An arginine projects from a helix of ferrous iron transport protein A, from an unclassified Clostridium, placing a positive charge beside a largely hydrophobic patch of helix and strand. This surface was the site for a designed antibody Fv.

Target sequence: MSIVDLRPGENGYIYNIKCDDKLSKRLLALGCIEGTKVTFKASAPLGDPVIINIRGFDLAIRKKDAKNIHIKEA

Starting design: VH: EVKLVESEGGLVQPGSSMKFSCTASGFTVSNSMLAWVRQVPGKGLEWVANILPGGGDTDYLDSLKSRFIISRDNAKNILYLQMSSLKSEDTATYYCARYKNGNALIYWGQGTTLTVSS VL: DIVMTQSQKFMSTSVGDRVSVTCKASQNIVYLIAWYQQKPGQSPKALIYSATKRLSGVPDRFTGSGSGTDFTLTINNVQSEDLAYFCQQETVFYMTFGGGTKLEIK

Backbone model:
Amino acid sequence: MSIVDLRPGENGYIYNIKCDDKLSKRLLALGCIEGTKVTFKASAPLGDPVIINIRGFDLAIRKKDAKNIHIKEA
Amino acid sequence: EVKLVESEGGLVQPGSSMKFSCTASGFTVSNSMLAWVRQVPGKGLEWVANILPGGGDTDYLDSLKSRFIISRDNAKNILYLQMSSLKSEDTATYYCARYKNGNALIYWGQGTTLTVSS
Amino acid sequence: DIVMTQSQKFMSTSVGDRVSVTCKASQNIVYLIAWYQQKPGQSPKALIYSATKRLSGVPDRFTGSGSGTDFTLTINNVQSEDLAYFCQQETVFYMTFGGGTKLEIK
């Protein structure tokens, strides 16, 4: 299951990140590792981009990238 | 109390280099997202660079990537901006700032002025 | 790049008026926008984040609204100071500011 499976206000816990190298390094620098809590905040009407909160930071990410951030349900 | 204090500015000639420091207190720079923002007198704000917490990954305004380097000294709790090959268009007040609350820049230094003039 | 456009560079107004400062994003940013006030000779001060949320200590005469690409800062009971207002899109990996709107008080 990935971030795109969450609804607004729902949480997930990261278990794997399979984004491109640049994005993965940036997420790691924010402390996005296995067990990090992520909250789905909102999306644009077509589902792209999505807004997530990680460690207090709101991030706009593309739907294609959100599909590659794998989570476990709360 | 969160405080950010930029080093003293200066007047330099085109082609010179300059380094600004920003001394932080009330928080740990290694755990914070920090930025440099500049402003030409009477004009708007322009983001220069940021540095991420932890591993310290950086991003820059595209036109500045080749000349400007953001860095930090975690032991001293200082943020830096190294500027090289300076041009007259780099003349501005430079602010260090800290992100908070939905990624807005909540904490700002007082600003320091760089003048690049022949 | 996401370009933030404040189409009004200057706005004339009077003390006590209500004014609306607008900002348009070149792409949908959902609600990731902040608003800043700057007084002459001072650092910018954040007023609003996430489109509508006031920071602590900011008077309720400042109201943020909008979503997607069109955003507004509404200022009620305008005060007697010359002030500039800037919008900023809030992505942590890249941010841009609007060009600013300066209120000219009569």

Binder residues are marked HC (heavy chain) or LC (light chain) and numbered sequentially along each chain; unmarked residues belong to the target. Structures and binding effects alike were computed, not measured, and are best read as plausible estimates.

In the starting model, HC D59 formed a salt bridge with that arginine, R26, while HC L52, HC P53 and LC F93 lay against its helix. LC V30, LC Y31 and LC L32 surrounded I51, HC M33 and LC V92 met F57, and HC N103 hydrogen-bonded to the backbone of D58. Each variant was made from the running best, initially this design.

## Variant 1

Replacing G with L at HC position 55 left predicted binding essentially unchanged. The glycine had only grazed A29, and the leucine found no lasting contact, so its hydrophobic surface apparently went unused. The starting design remained the running best.

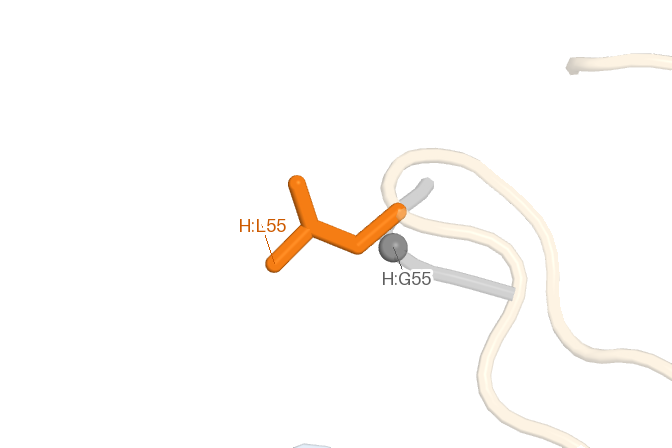
G to L at HC position 55, with the old binder overlaid on the new pose (old side chain gray, new orange); target residues, elsewhere blue, are too distant to appear. Each close-up shows one of several predicted models, with close polar atoms joined by dashes; the text follows the consensus of the predictions, so the two can differ.

## Variant 2

Predicted affinity decreased with G to Y at position 56, D to G at 57 and D to T at 59 in the HC, plus V to I at LC position 30. No reliable complex emerged. Neutral threonine could not preserve the salt bridge to R26, a plausible but unisolated cause. The variant was dropped.

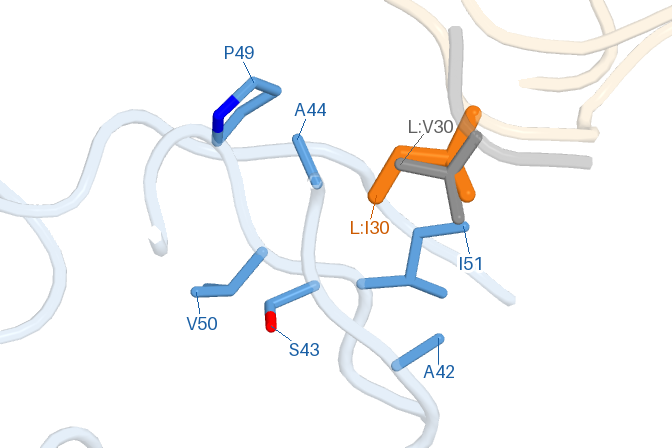
V to I at LC position 30, beside target A42, S43, A44, P49, V50 and I51.

## Variant 3

D to F at HC position 59, with V to T at position 30 and E to D at 90 in the LC, weakened predicted binding. Placement was uncertain, but the variant had lost the charge opposite R26 and put a hydroxyl where valine had met S43, A44 and I51. Either might have been costly, and nothing was retained.

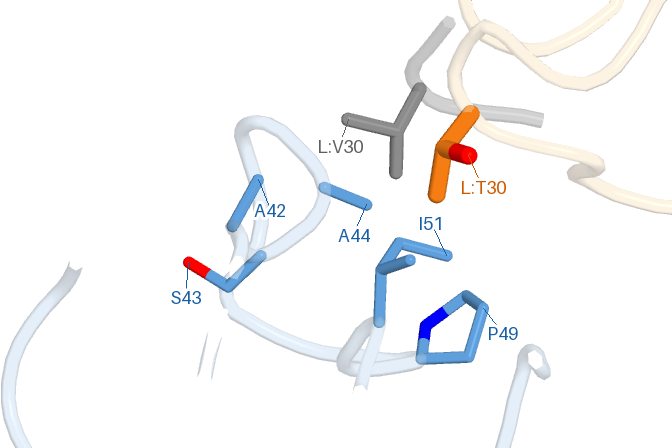
V to T at LC position 30, near target S43, A44 and I51.

## Variant 4

This variant combined D to Y at HC position 57 with N to Q at position 28, L to V at 32 and F to S at 93 in the LC. Predicted binding was much weaker, and it was discarded. LC L32 had covered I51 and A60, and LC F93 had rested against R26, L30 and L59. Shrinking both probably sacrificed hydrophobic burial, although the new contacts could not be established.

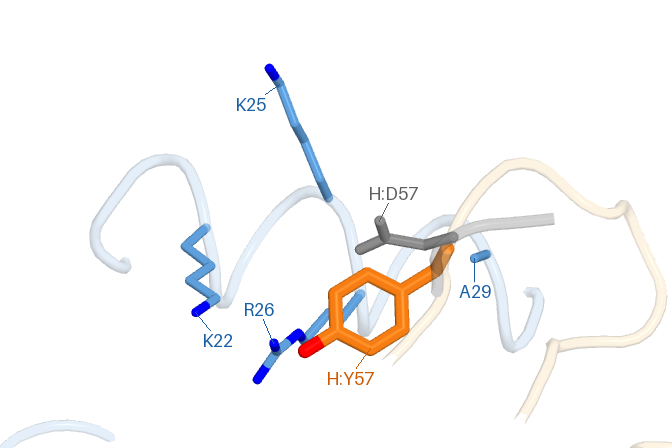
D to Y at HC position 57, overlaid on the earlier pose, with target K22, K25, R26 and A29.

## Variant 5

With D to A at HC position 59, and N to L at position 28 and Y to W at 31 in the LC, predicted affinity decreased. Alanine could not pair with R26, and tryptophan may have been too bulky for tyrosine's place against A42 and I51. No dependable structure distinguished these explanations, and the starting design stood.

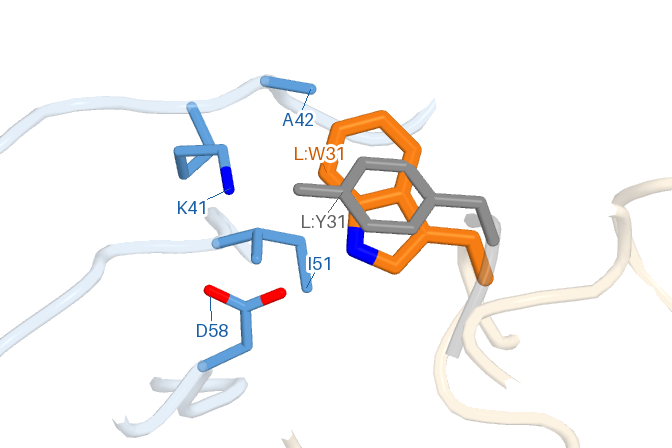
Y to W at LC position 31, with target K41, A42, I51 and D58.

## Variant 6

N to S at HC position 103, together with N to L at position 28, Y to V at 31 and F to W at 93 in the LC, gave weaker predicted binding and was not kept. The geometry was unresolved. Serine may have been too short to reach the D58 backbone, and valine too small to replace a ring beside I51.

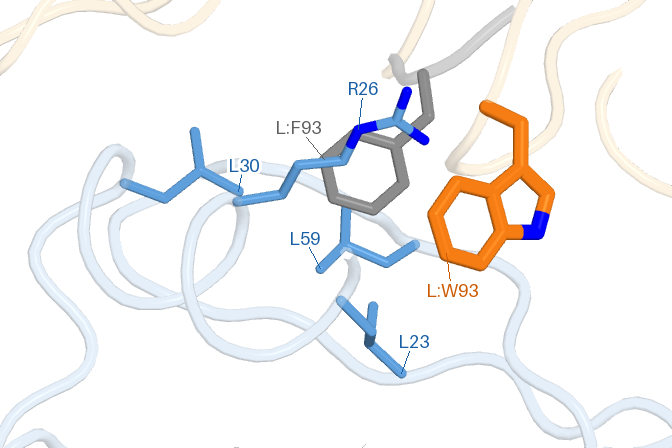
F to W at LC position 93, overlaid on the earlier pose, with target L23, R26, L30 and L59.

## Variant 7

The replacements were G to L at position 54 and D to F at 57 in the HC, and L to F at 32 and F to L at 93 in the LC. Predicted affinity decreased sharply, leaving the running best unchanged. The original HC residues had only skimmed the helix, whereas the LC pair sat against hydrophobic target residues. Swapping that pair may have spoiled their fit, though no trustworthy model showed this.

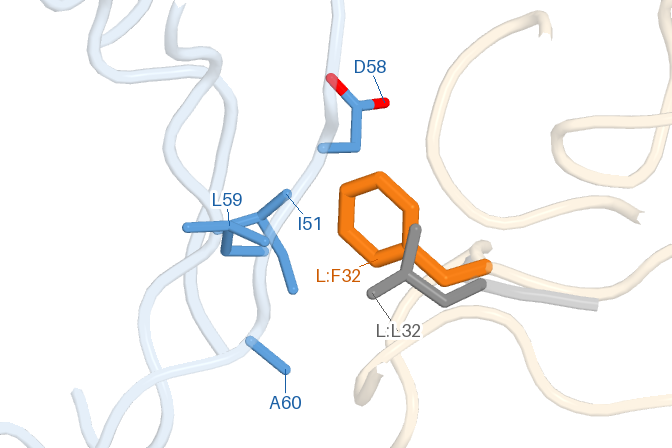
L to F at LC position 32, overlaid on the earlier pose, with target I51, D58, L59 and A60.

## Variant 8

In the HC, G to F at position 54, D to L at 57 and K to T at 100 made predicted binding stronger. Where glycine had brushed A29, HC F54 lay against A29, L30, G31 and R55 and formed a backbone-to-backbone hydrogen bond with A29. HC L57 settled onto K25, R26 and A29, which aspartate had scarcely reached. HC position 100 had no stable contact before or after.

Elsewhere, LC Y31 gained a hydrogen bond to D58, and LC V92 gained contact with R26, including a backbone hydrogen bond. Covering the helix, including the aliphatic stems of lysine and arginine, probably helped, although no replacement was tested alone. This became the running best.

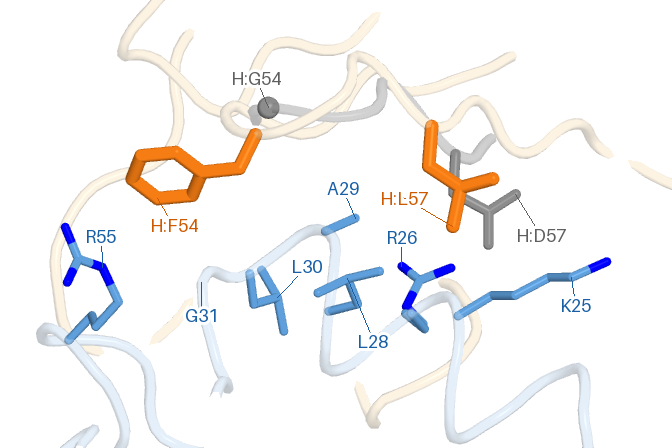
G to F at HC position 54 and D to L at 57, with target K25, R26, A29, L30, G31 and R55.

## Variant 9

F to W at position 54, L to F at 57 and N to D at 101 in the HC, plus V to T at LC position 30, greatly weakened predicted binding. Larger side chains may have crowded the helix, while aspartate added charge where asparagine had met G56, and threonine added polarity near I51. Without a credible pose, the cause stayed open. None was adopted.

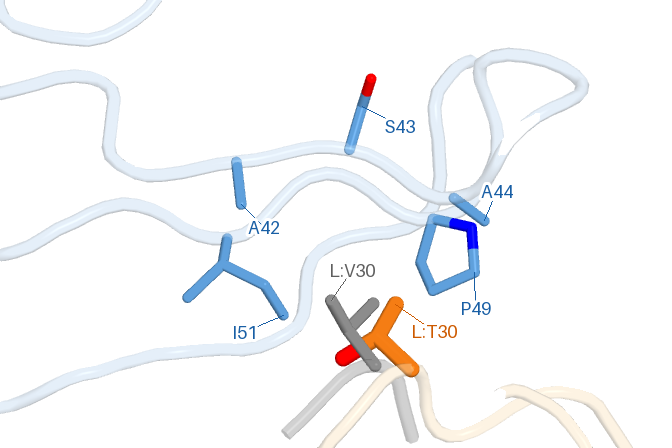
V to T at LC position 30, beside target A42, S43, A44, P49 and I51.

## Variant 10

After P to L at HC position 53, and V to L at position 30, L to P at 32 and F to S at 93 in the LC, predicted affinity decreased steeply. LC L32 had spanned I51, D58, L59 and A60, while LC F93 had contacted K22 and made a backbone hydrogen bond to R26. Proline, which restricts the backbone, may have distorted its loop. The variant could not be placed reliably and was set aside.

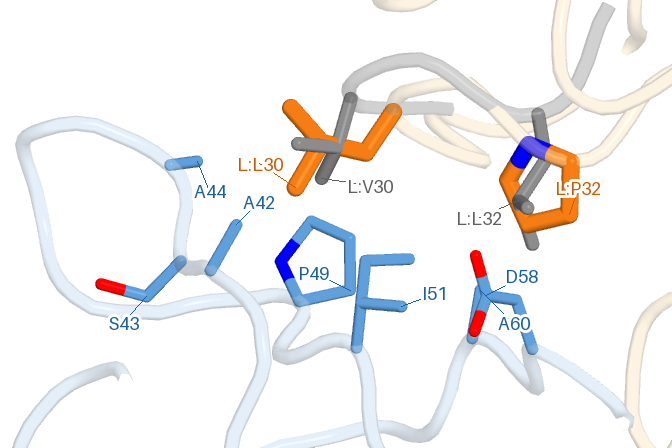
V to L at LC position 30 and L to P at 32, near target A44, I51, D58 and A60.

## Variant 11

F to L at HC position 54, with Y to H at position 31 and L to I at 32 in the LC, lowered predicted affinity. The new interface was undetermined, but leucine may have covered less of the helix end, and histidine may have missed tyrosine's hydrogen bond to D58. Variant 8 remained the running best.

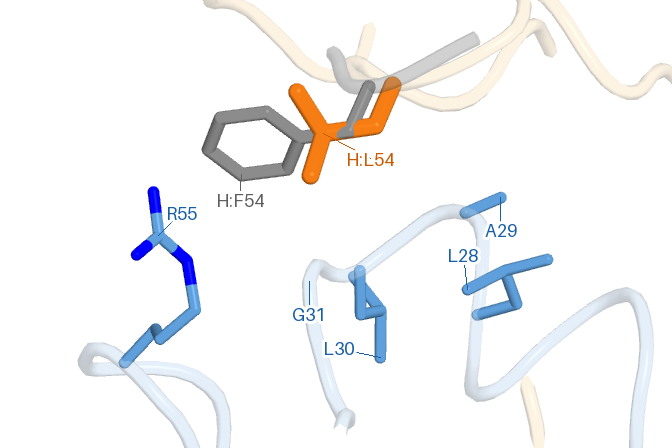
F to L at HC position 54, with target L28, A29, L30, G31 and R55.

## Variant 12

A single replacement, L to Y at HC position 52, increased predicted affinity. Tyrosine met R26, A29 and L30, just as leucine had. Meanwhile HC L57 lost contact with K25, LC L32 lost L59, and LC V92 lost its backbone hydrogen bond to R26. The contacts therefore did not explain the gain, though a flat ring may have fitted the helix more closely. HC Y52 was carried forward.

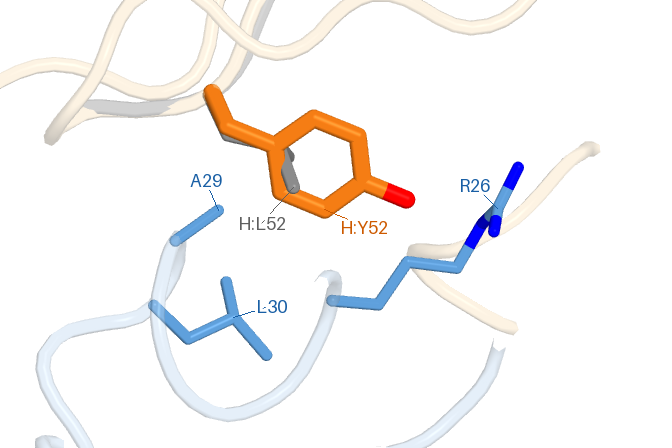
L to Y at HC position 52, with target R26, A29 and L30.

## Variant 13

Y to I at HC position 99 made no appreciable difference to predicted binding. Both side chains were marginal neighbours of F57. HC P53 gained contact with L30 and F57, without evident benefit, and the tyrosine was kept.

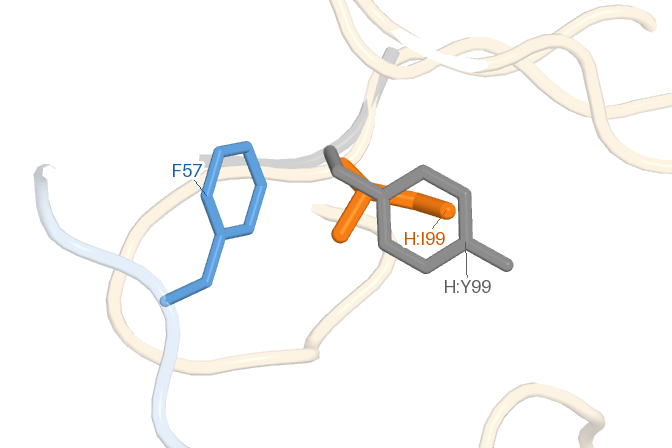
Y to I at HC position 99, beside target F57.

## Variant 14

S to A at HC position 32 accompanied N to E at position 28, Y to F at 31 and E to S at 90 in the LC, and predicted binding was stronger. LC E28 rested on A44 and P49, which asparagine had only brushed. LC F31 gave up the hydrogen bond to D58 but kept A42 and I51 and added K41, suggesting that the hydroxyl was dispensable.

LC S90 lost glutamate's faint contact with D58, perhaps easing repulsion between acids. HC position 32 still had no stable contact, while HC P53 gained F57. Individual contributions could not be separated, and all four replacements entered the running best.

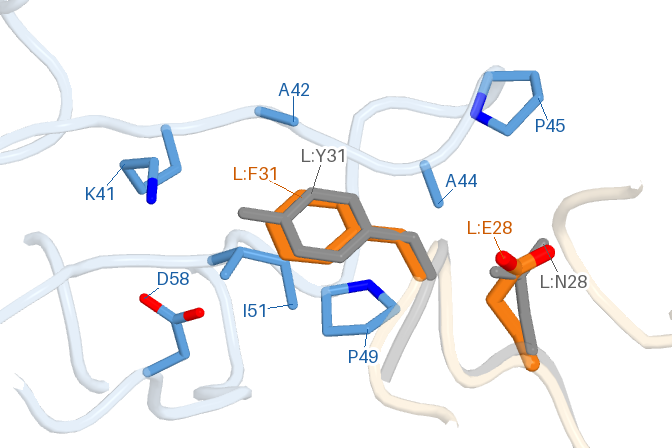
Y to F at LC position 31 and N to E at 28, with target K41, A42, A44, P49, I51 and D58.

## Variant 15

With N to E at HC position 31, predicted affinity stayed about level. Neither residue engaged the target consistently, so the new charge presumably had no partner. It was not carried forward.

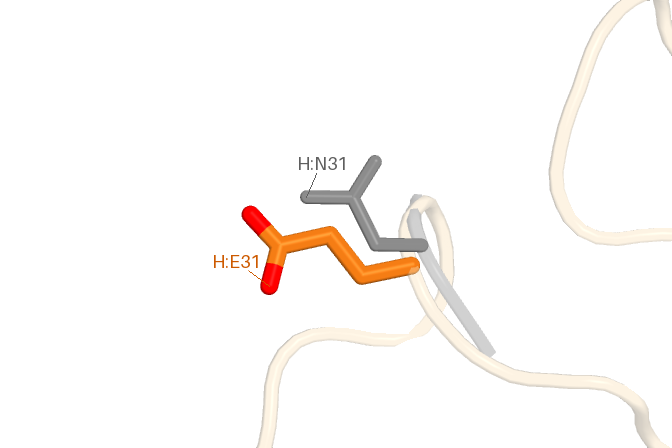
N to E at HC position 31, with no target residue near enough to draw.

## Variant 16

P to K at position 53, L to V at 57, D to S at 59 and N to K at 103, all in the HC, made predicted binding far weaker. No convincing arrangement was found. Likely costs included the lost R26 salt bridge, a charge where proline had met L30 and F57, and disruption of the hydrogen bond to the D58 backbone. The variant was rejected.

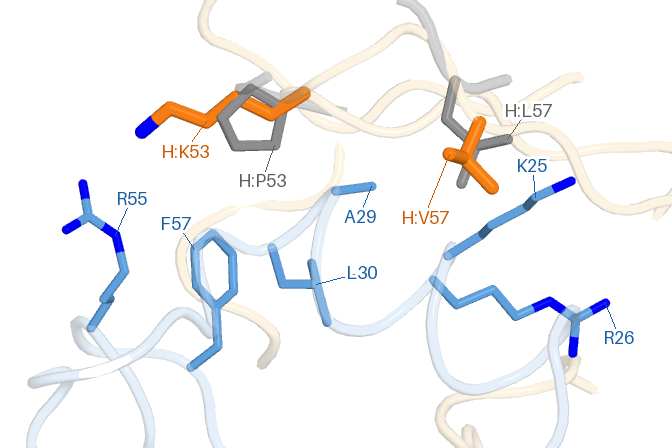
P to K at HC position 53 and L to V at 57, with target K25, R26, A29, L30, R55 and F57.

## What the predictions favored

Variant 14 was the overall best, accumulating the replacements of variants 8, 12 and 14. Its predicted binding was far stronger than the starting design's, with moderate confidence in the modelled interface.

Final design: VH: EVKLVESEGGLVQPGSSMKFSCTASGFTVSNAMLAWVRQVPGKGLEWVANIYPFGGLTDYLDSLKSRFIISRDNAKNILYLQMSSLKSEDTATYYCARYTNGNALIYWGQGTTLTVSS VL: DIVMTQSQKFMSTSVGDRVSVTCKASQEIVFLIAWYQQKPGQSPKALIYSATKRLSGVPDRFTGSGSGTDFTLTINNVQSEDLAYFCQQSTVFYMTFGGGTKLEIK

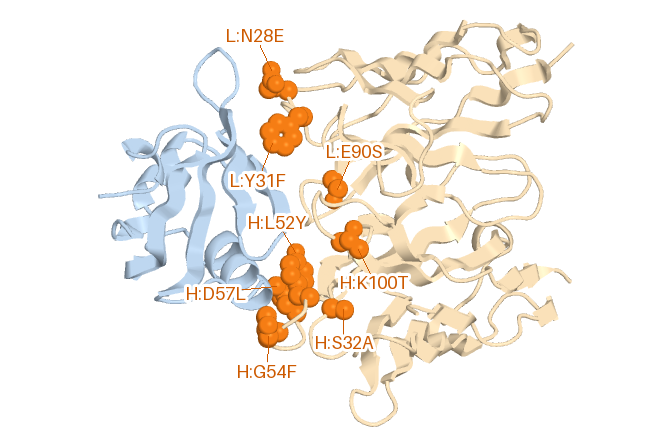
The final complex, with the target pale blue, the binder pale orange and side chains differing from the start as orange spheres.

Over the target's helix, the predictions favored aromatic HC Y52 and HC F54, aliphatic HC L57, and acidic HC D59 opposite R26. Only the tyrosine's benefit was isolated. Around I51 they favored nonpolar LC V30, LC F31 and LC L32, with LC E28 beside A44 and P49. Hydrophobic HC M33, HC P53, LC V92 and LC F93 covered the patch containing F57 and L59, while the amide of HC N103 suited the D58 backbone. LC K53 remained near K41, a possible repulsion left untested.

The predictions disfavored every variant that removed the acid at HC position 59 or replaced HC F54, HC N103, LC V30, LC L32 or LC F93, although those changes always came with others. Overall, they favored keeping the salt bridge and the fitted LC side chains while extending hydrophobic cover over the helix.